A minibinder for the delta subunit of ATP synthase

A tryptophan, the only one in the target sequence, marks the site considered here, a helical surface that mixes aromatic and small nonpolar side chains with charged ones. The target is the delta subunit of Escherichia coli ATP synthase, and the binder is a helical protein of 63 residues. All structures and binding effects here are computed, and none is measured.

Target sequence: MSEFITVARPYAKAAFDFAVEHQSVERWQDMLAFAAEVTKNEQMAELLSGALAPETLAESFIAVCGEQLDENGQNLIRVMAENGRLNALPDVLEQFIHLRAVSEATAEVDVISAAALSEQQLAKISAAMEKRLSRKVKLNCKIDKSVMAGVIIRAGDMVIDGSVRGRLERLADVLQS

Starting binder: SDQADDNAFERLITALEADPRGPEAGKHLFAIRRFQYYFDDNDSPRALELQRRAKAVIDYVSQ

Here is the predicted structure of the unmutated complex.
Amino acid sequence: MSEFITVARPYAKAAFDFAVEHQSVERWQDMLAFAAEVTKNEQMAELLSGALAPETLAESFIAVCGEQLDENGQNLIRVMAENGRLNALPDVLEQFIHLRAVSEATAEVDVISAAALSEQQLAKISAAMEKRLSRKVKLNCKIDKSVMAGVIIRAGDMVIDGSVRGRLERLADVLQS
Amino acid sequence: SDQADDNAFERLITALEADPRGPEAGKHLFAIRRFQYYFDDNDSPRALELQRRAKAVIDYVSQ
């Protein structure tokens, strides 16, 4: 993948990791949203396309933002200005929102079985599904005696049907994984 | 990453190590975190050492 397509990602990751560490994700999203709107202002867009020195551009941008940026937000602006990337702030916001969504997302996984599963069986299913989906999972266990034997696992559109019709071997593989 | 990127990353880490409470520290912090993104999958001995130093100084400043 071309690095120029991902120009915003390093800044978004830096901001997001800082925000998580300091329990300030909502504040950071608000700061980035405001800064992204400032880049769209006609007068600011003209400055961003001009020949101002990076430090002068950063301080001008920070002055326009005023109290909407705390010191940490201002420091991100300074780094982005030094690298000539202030015009990427709308993309930084989008990537930040994406990182937040991935971090907060937990996949709901329905586990349908004829009898209650042990904690060890559930832990193996949870670990296998987390690996398969590349996300944290929440298991919703449901008893349905019409399954007779085996397990049906449903995650969104994905269904893994290990029910009675010769599915015992797949269930054994899942439990032993 | 090439030699120039390794040197730039090292200079930022060194600057923050030398003045972790100075007026430039917050800016250096975000510059270092940006470089960590590019070095995240780099397993060379130098890249691994730079990532170790970066983590240590970030943890120190964040206390």

Each step alters the baseline, meaning the best design so far, and every substitution is in the binder.

Step 1 is p.Arg34Met, in helix 2, where the arginine lies against target Tyr11 and hydrogen-bonds to it. Following this substitution, the target is predicted to be bound far worse than by the baseline. No reliable bound arrangement emerges. Methionine cannot replace the hydrogen bond, on which this version of the interface may depend.

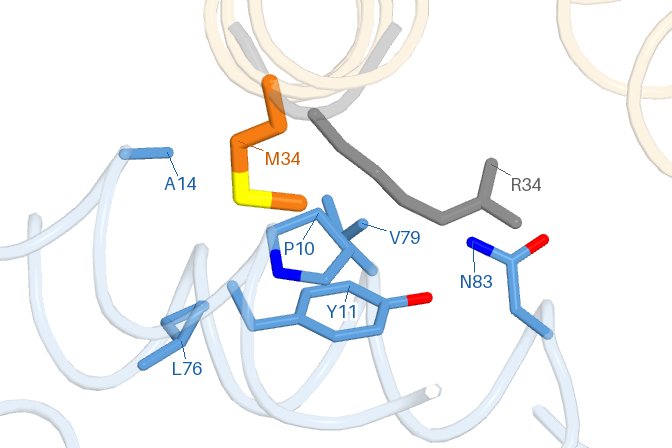
The p.Arg34Met site, with the old side chain gray, the new one orange, and target residues, including Pro10, Tyr11 and Val79, blue. In every panel, a dashed line is a polar contact in that particular model; the text goes by what most predictions agree on, which may be fewer bonds.

Step 2 pairs p.Lys27Phe with p.Tyr37Asp, both in helix 2. Lys27 meets target Arg78 and Val79 and forms a salt bridge with Glu82, while Tyr37 rests on target Arg9, Pro10 and Lys13. Bearing these substitutions, the binder is expected to bind much less strongly. Its placement becomes uncertain, and the loss of a charge pair cannot be separated from the loss of tyrosine packing.

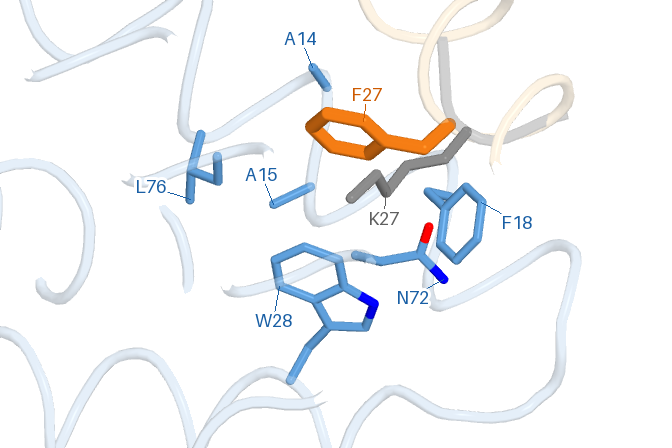
The p.Lys27Phe site near target Phe18, Trp28 and Leu76, with the old binder overlaid on the new pose.

Step 3 combines p.Gly26His, p.Lys27Tyr and p.Phe30Ile in helix 2. Gly26 grazes target Asn75, Lys27 pairs with target Glu82, and Phe30 sits among target Ala14, Phe18, Trp28, Asn72 and Asn75. Swap these in and the design ends up a far weaker binder in the prediction. No dependable complex is available to show which change is responsible.

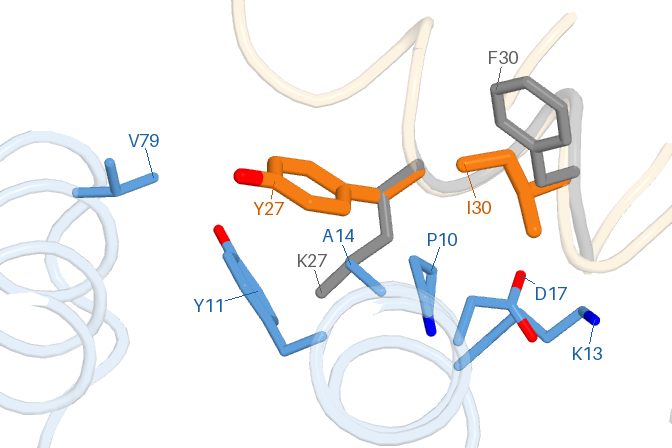
The p.Phe30Ile and p.Lys27Tyr sites with target Tyr11, Ala14 and Val79, the old binder overlaid on the new pose.

Step 4 is p.Tyr37Glu, replacing the ring that covers target Arg9, Pro10 and Lys13. When it comes to this substitution, predicted binding gets much worse. The binder finds no convincing position. An acid might seem suited to lysine and arginine neighbors, but it gives up the ring's packing surface and may be repelled by target Asp17. The same could apply to aspartate in step 2.

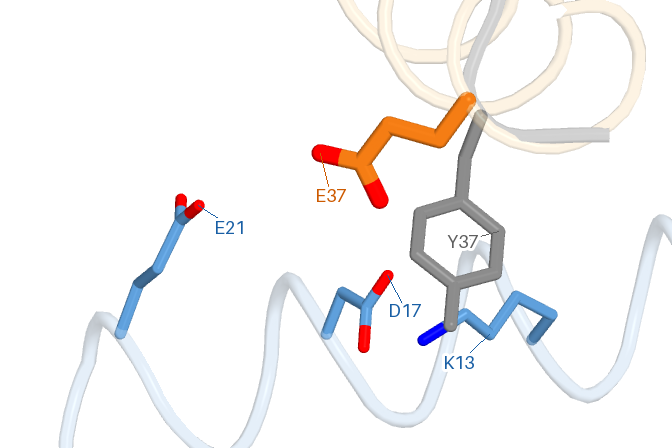
The p.Tyr37Glu site near target Lys13, Asp17 and Glu21, with the old binder overlaid on the new pose.

Step 5 is p.Arg33Asn. This helix 2 arginine touches target Ala14 and forms a salt bridge with Glu21. In brief, the change seems to hurt modelled binding badly. The resulting geometry is unreliable, but a short, neutral amide presumably cannot stand in for a long, positive side chain.

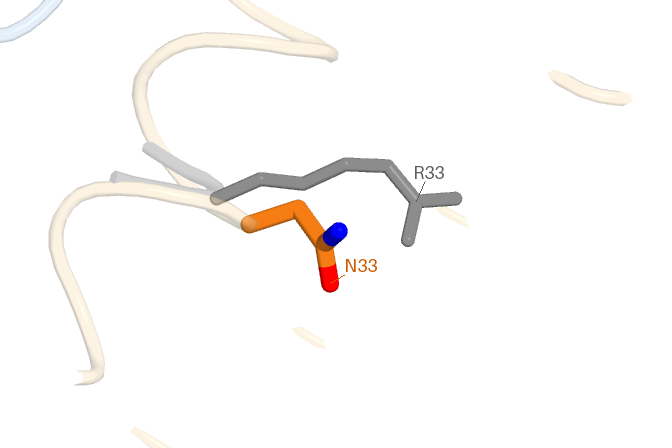
The p.Arg33Asn site, with the old binder overlaid on the new pose and no target residue near enough to draw.

Step 6 joins p.Arg34Met to p.Ser62Thr. Arg34 hydrogen-bonds to target Tyr11, and Ser62, in helix 3, only brushes target Glu21 and His22. Following both changes, the target is expected to be bound far worse than by the baseline. Again there is no trustworthy complex, so the threonine apparently does not offset the loss seen in step 1.

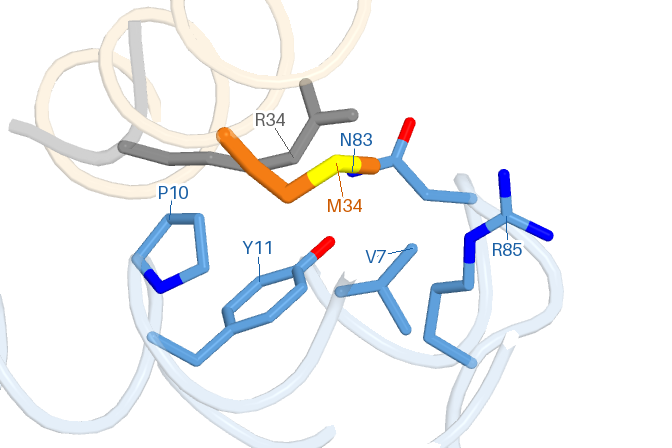
The p.Arg34Met site with target Pro10, Tyr11 and Asn83.

Step 7 is p.Arg33Val, removing the arginine that reaches past target Ala14 to Glu21. Bearing valine, the binder is predicted to bind much less strongly. Its contacts cannot be assigned with confidence. Both a polar and a nonpolar replacement fare poorly, which suggests that charge and reach matter here. The starting design is still the baseline.

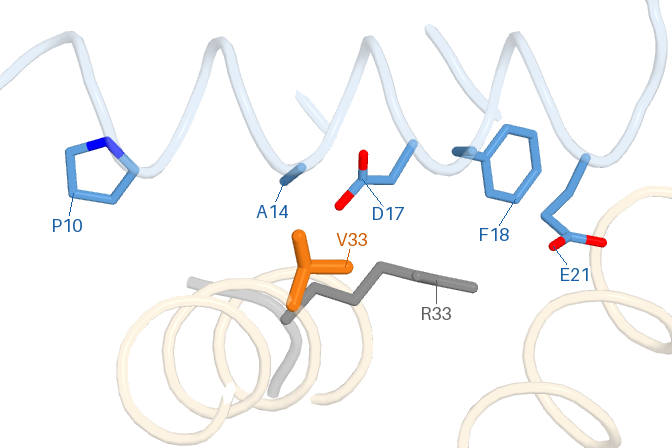
The p.Arg33Val site with target Ala14, Asp17, Phe18 and Glu21.

Step 8 is p.Tyr37His, at the tyrosine lying on target Arg9, Pro10 and Lys13. Swap in histidine and the design ends up a stronger predicted binder, becoming the baseline. His37 fits against target Pro10, Lys13 and Ala14 and hydrogen-bonds to Asp17. Unlike the acids, it keeps a flat ring while offering a donor to that carboxylate, a plausible source of the gain. Other contacts shift too: binder Phe30 leaves target Trp28, Asn72 and Asn75 for Ala15 and Val79, and binder Arg34 picks up target Pro10.

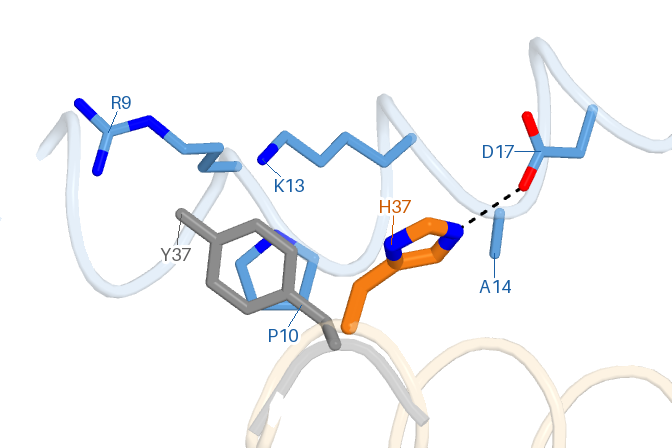
The p.Tyr37His site with target Pro10, Lys13, Ala14 and Asp17.

Step 9 combines p.Leu12His with p.Arg34Met. Leu12, in helix 1, has no consistent target contact, and Arg34 now lies against target Pro10 and Tyr11 without its earlier hydrogen bond. With this pair, computed binding gets better, and both are carried forward. His12 hydrogen-bonds to target Glu82 and Met34 keeps the arginine's packing partners, although binder Asp40 loses a salt bridge to target Lys13. Compare steps 1 and 6: methionine may be acceptable now because position 34 only supplies packing, or because the histidines compensate. Neither substitution can be credited alone.

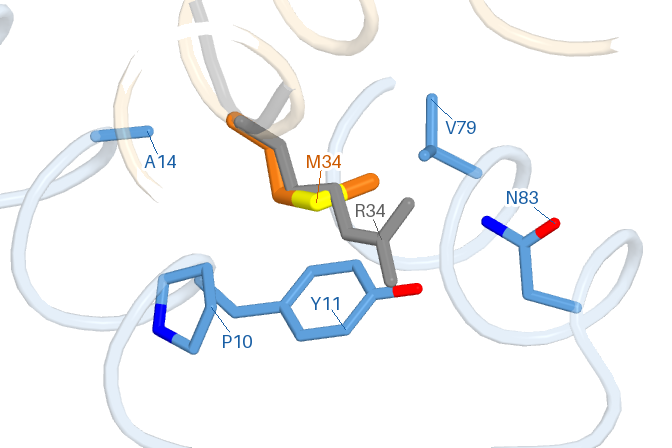
The p.Arg34Met site with target Pro10, Tyr11, Ala14 and Val79.

Step 10 is p.Phe30Met, where the ring contacts target Ala14, Ala15, Leu76 and Val79. This change looks about neutral for predicted binding, and the baseline stands. Met30 keeps target Leu76 and Val79 and exchanges the alanines for Phe18, Trp28, Asn72 and Asn75. Binder His37 gains packing with target Asp17 and binder Asp40 regains its salt bridge, while binder Lys27 loses its own. A flexible nonpolar chain probably fills this hollow about as well as a ring.

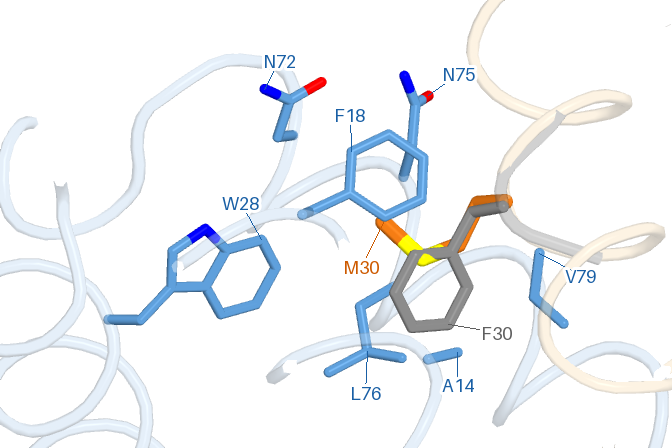
The p.Phe30Met site with target Phe18, Trp28, Leu76 and Val79.

Step 11 brings p.Ala15Gly, p.Phe35Tyr and p.Tyr38Gln. Binder Ala15, in helix 1, makes no lasting target contact; in helix 2, Phe35 skims target Asn83 and Tyr38 leans on target Pro10. Following these substitutions, the target is predicted to be bound better, and all three enter the baseline. Tyr35 hydrogen-bonds to Asn83, Gln38 still meets Pro10, and Gly15 stays out of steady contact. The added hydroxyl at position 35 is an attractive explanation, but no variant isolates it.

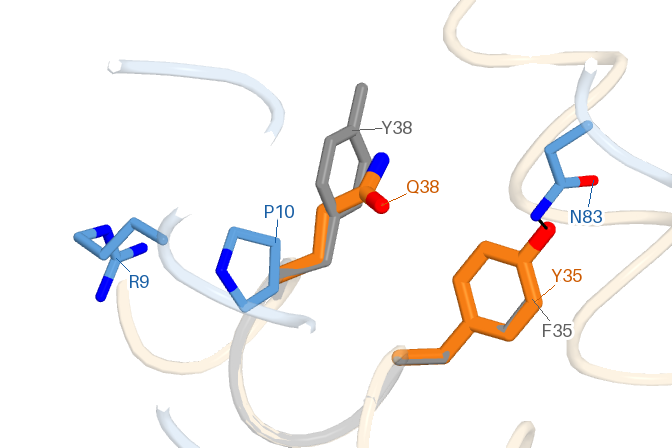
The p.Tyr38Gln and p.Phe35Tyr sites with target Arg9, Pro10 and Asn83.

Step 12 pairs p.Phe30Met with p.Gln51Asn. Phe30 now touches target Ala14, Ala15, Phe18, Leu76 and Val79, while Gln51, in helix 3, has no regular target partner. Bearing both, the binder has essentially unchanged predicted strength, and neither is kept. Met30 again reaches target Trp28 and Asn75, and Asn51 adds no steady contact. Binder Arg33 loses its contacts with target Asp17 and Phe18, including a salt bridge, so these may be dispensable or offset by the repacking.

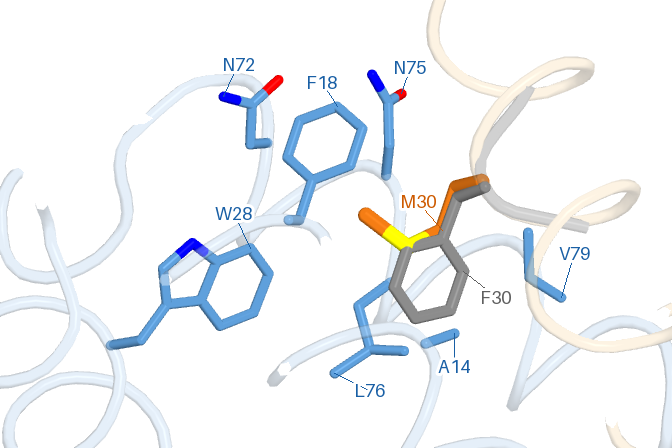
The p.Phe30Met site with target Phe18, Trp28, Asn75 and Leu76.

Step 13 pairs p.Phe30Met with p.Asp40Glu. Phe30 occupies the same nonpolar hollow, and Asp40, in a loop, scarcely reaches target Lys13. Swap these in and the modelled binder ends up binding much like the baseline, which stays. Met30 packs as in step 10, and the longer Glu40 forms a salt bridge with Lys13. A charge pair on a loop may gain little over leaving both partners in water.

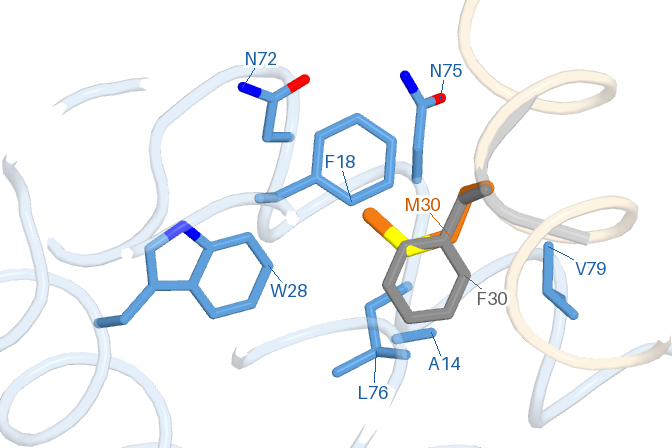
The p.Phe30Met site with target Trp28, Asn72, Asn75 and Val79.

Step 14 combines p.His12Tyr with p.Leu29Trp. His12 hydrogen-bonds to target Glu82, and Leu29, in helix 2, rests on target Phe18. With these changes, predicted binding stays about where it was, and neither is retained. Tyr12 lies against Glu82 and hydrogen-bonds to both it and target Asn83, while Trp29 keeps Phe18. Binder Lys27 gains packing with target Asn75 and Glu82, but binder Phe30 trades target Ala15, Leu76 and Val79 for Trp28. The gains and losses may cancel.

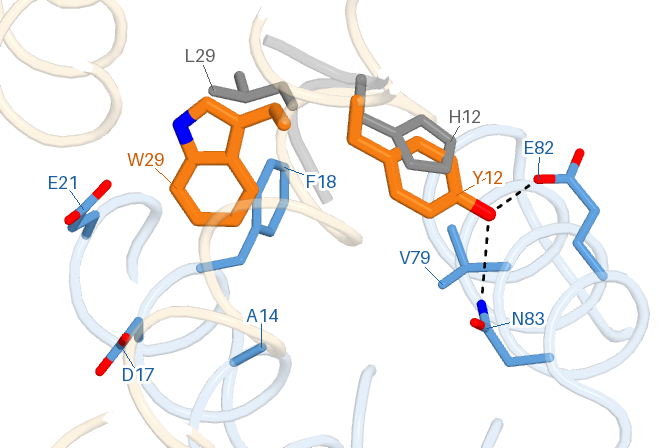
The p.His12Tyr and p.Leu29Trp sites with target Phe18, Glu82 and Asn83.

The best design overall comes from step 11 and carries p.Leu12His, p.Ala15Gly, p.Arg34Met, p.Phe35Tyr, p.Tyr37His and p.Tyr38Gln. It is predicted to bind far better than the start, with a confidently modelled interface.

Final binder: SDQADDNAFERHITGLEADPRGPEAGKHLFAIRMYQHQFDDNDSPRALELQRRAKAVIDYVSQ

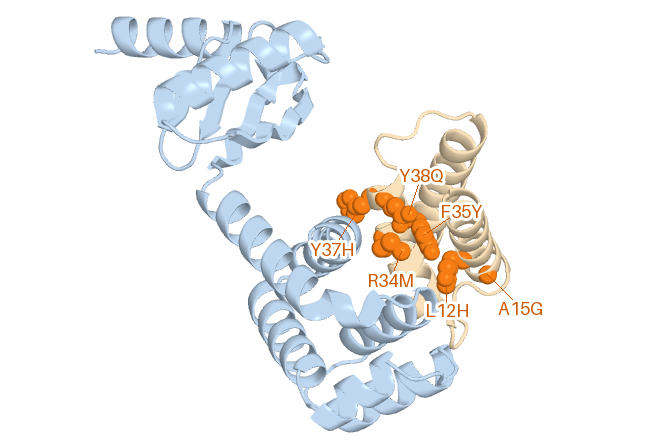
The whole final complex, with the target pale blue, the binder pale orange, and side chains that differ from the start as orange spheres.

The predictions favor a binder whose helix 2 lays nonpolar side chains along the target: Leu29 on target Phe18, Ala31 on target Val79, and phenylalanine or methionine at position 30 beside target Phe18, Leu76 and Val79. Methionine at position 34 suits target Pro10 and Tyr11 in designs that also carry His12 and His37, but is strongly disfavored in the starting context.

Around that core, they favor matched polar partners: a long, positive Arg33 for target Glu21, and a hydrogen-bonding ring, His37, for target Asp17. Donors at binder positions 12 and 35, facing target Glu82 and Asn83, accompany further predicted gains, though neither is tested alone. The predictions argue against acids at position 37, short neutral residues at position 33 and, more tentatively, aromatics in place of Lys27. They show no clear reward for the variants with larger rings at positions 12 and 29 or an added salt bridge from the loop.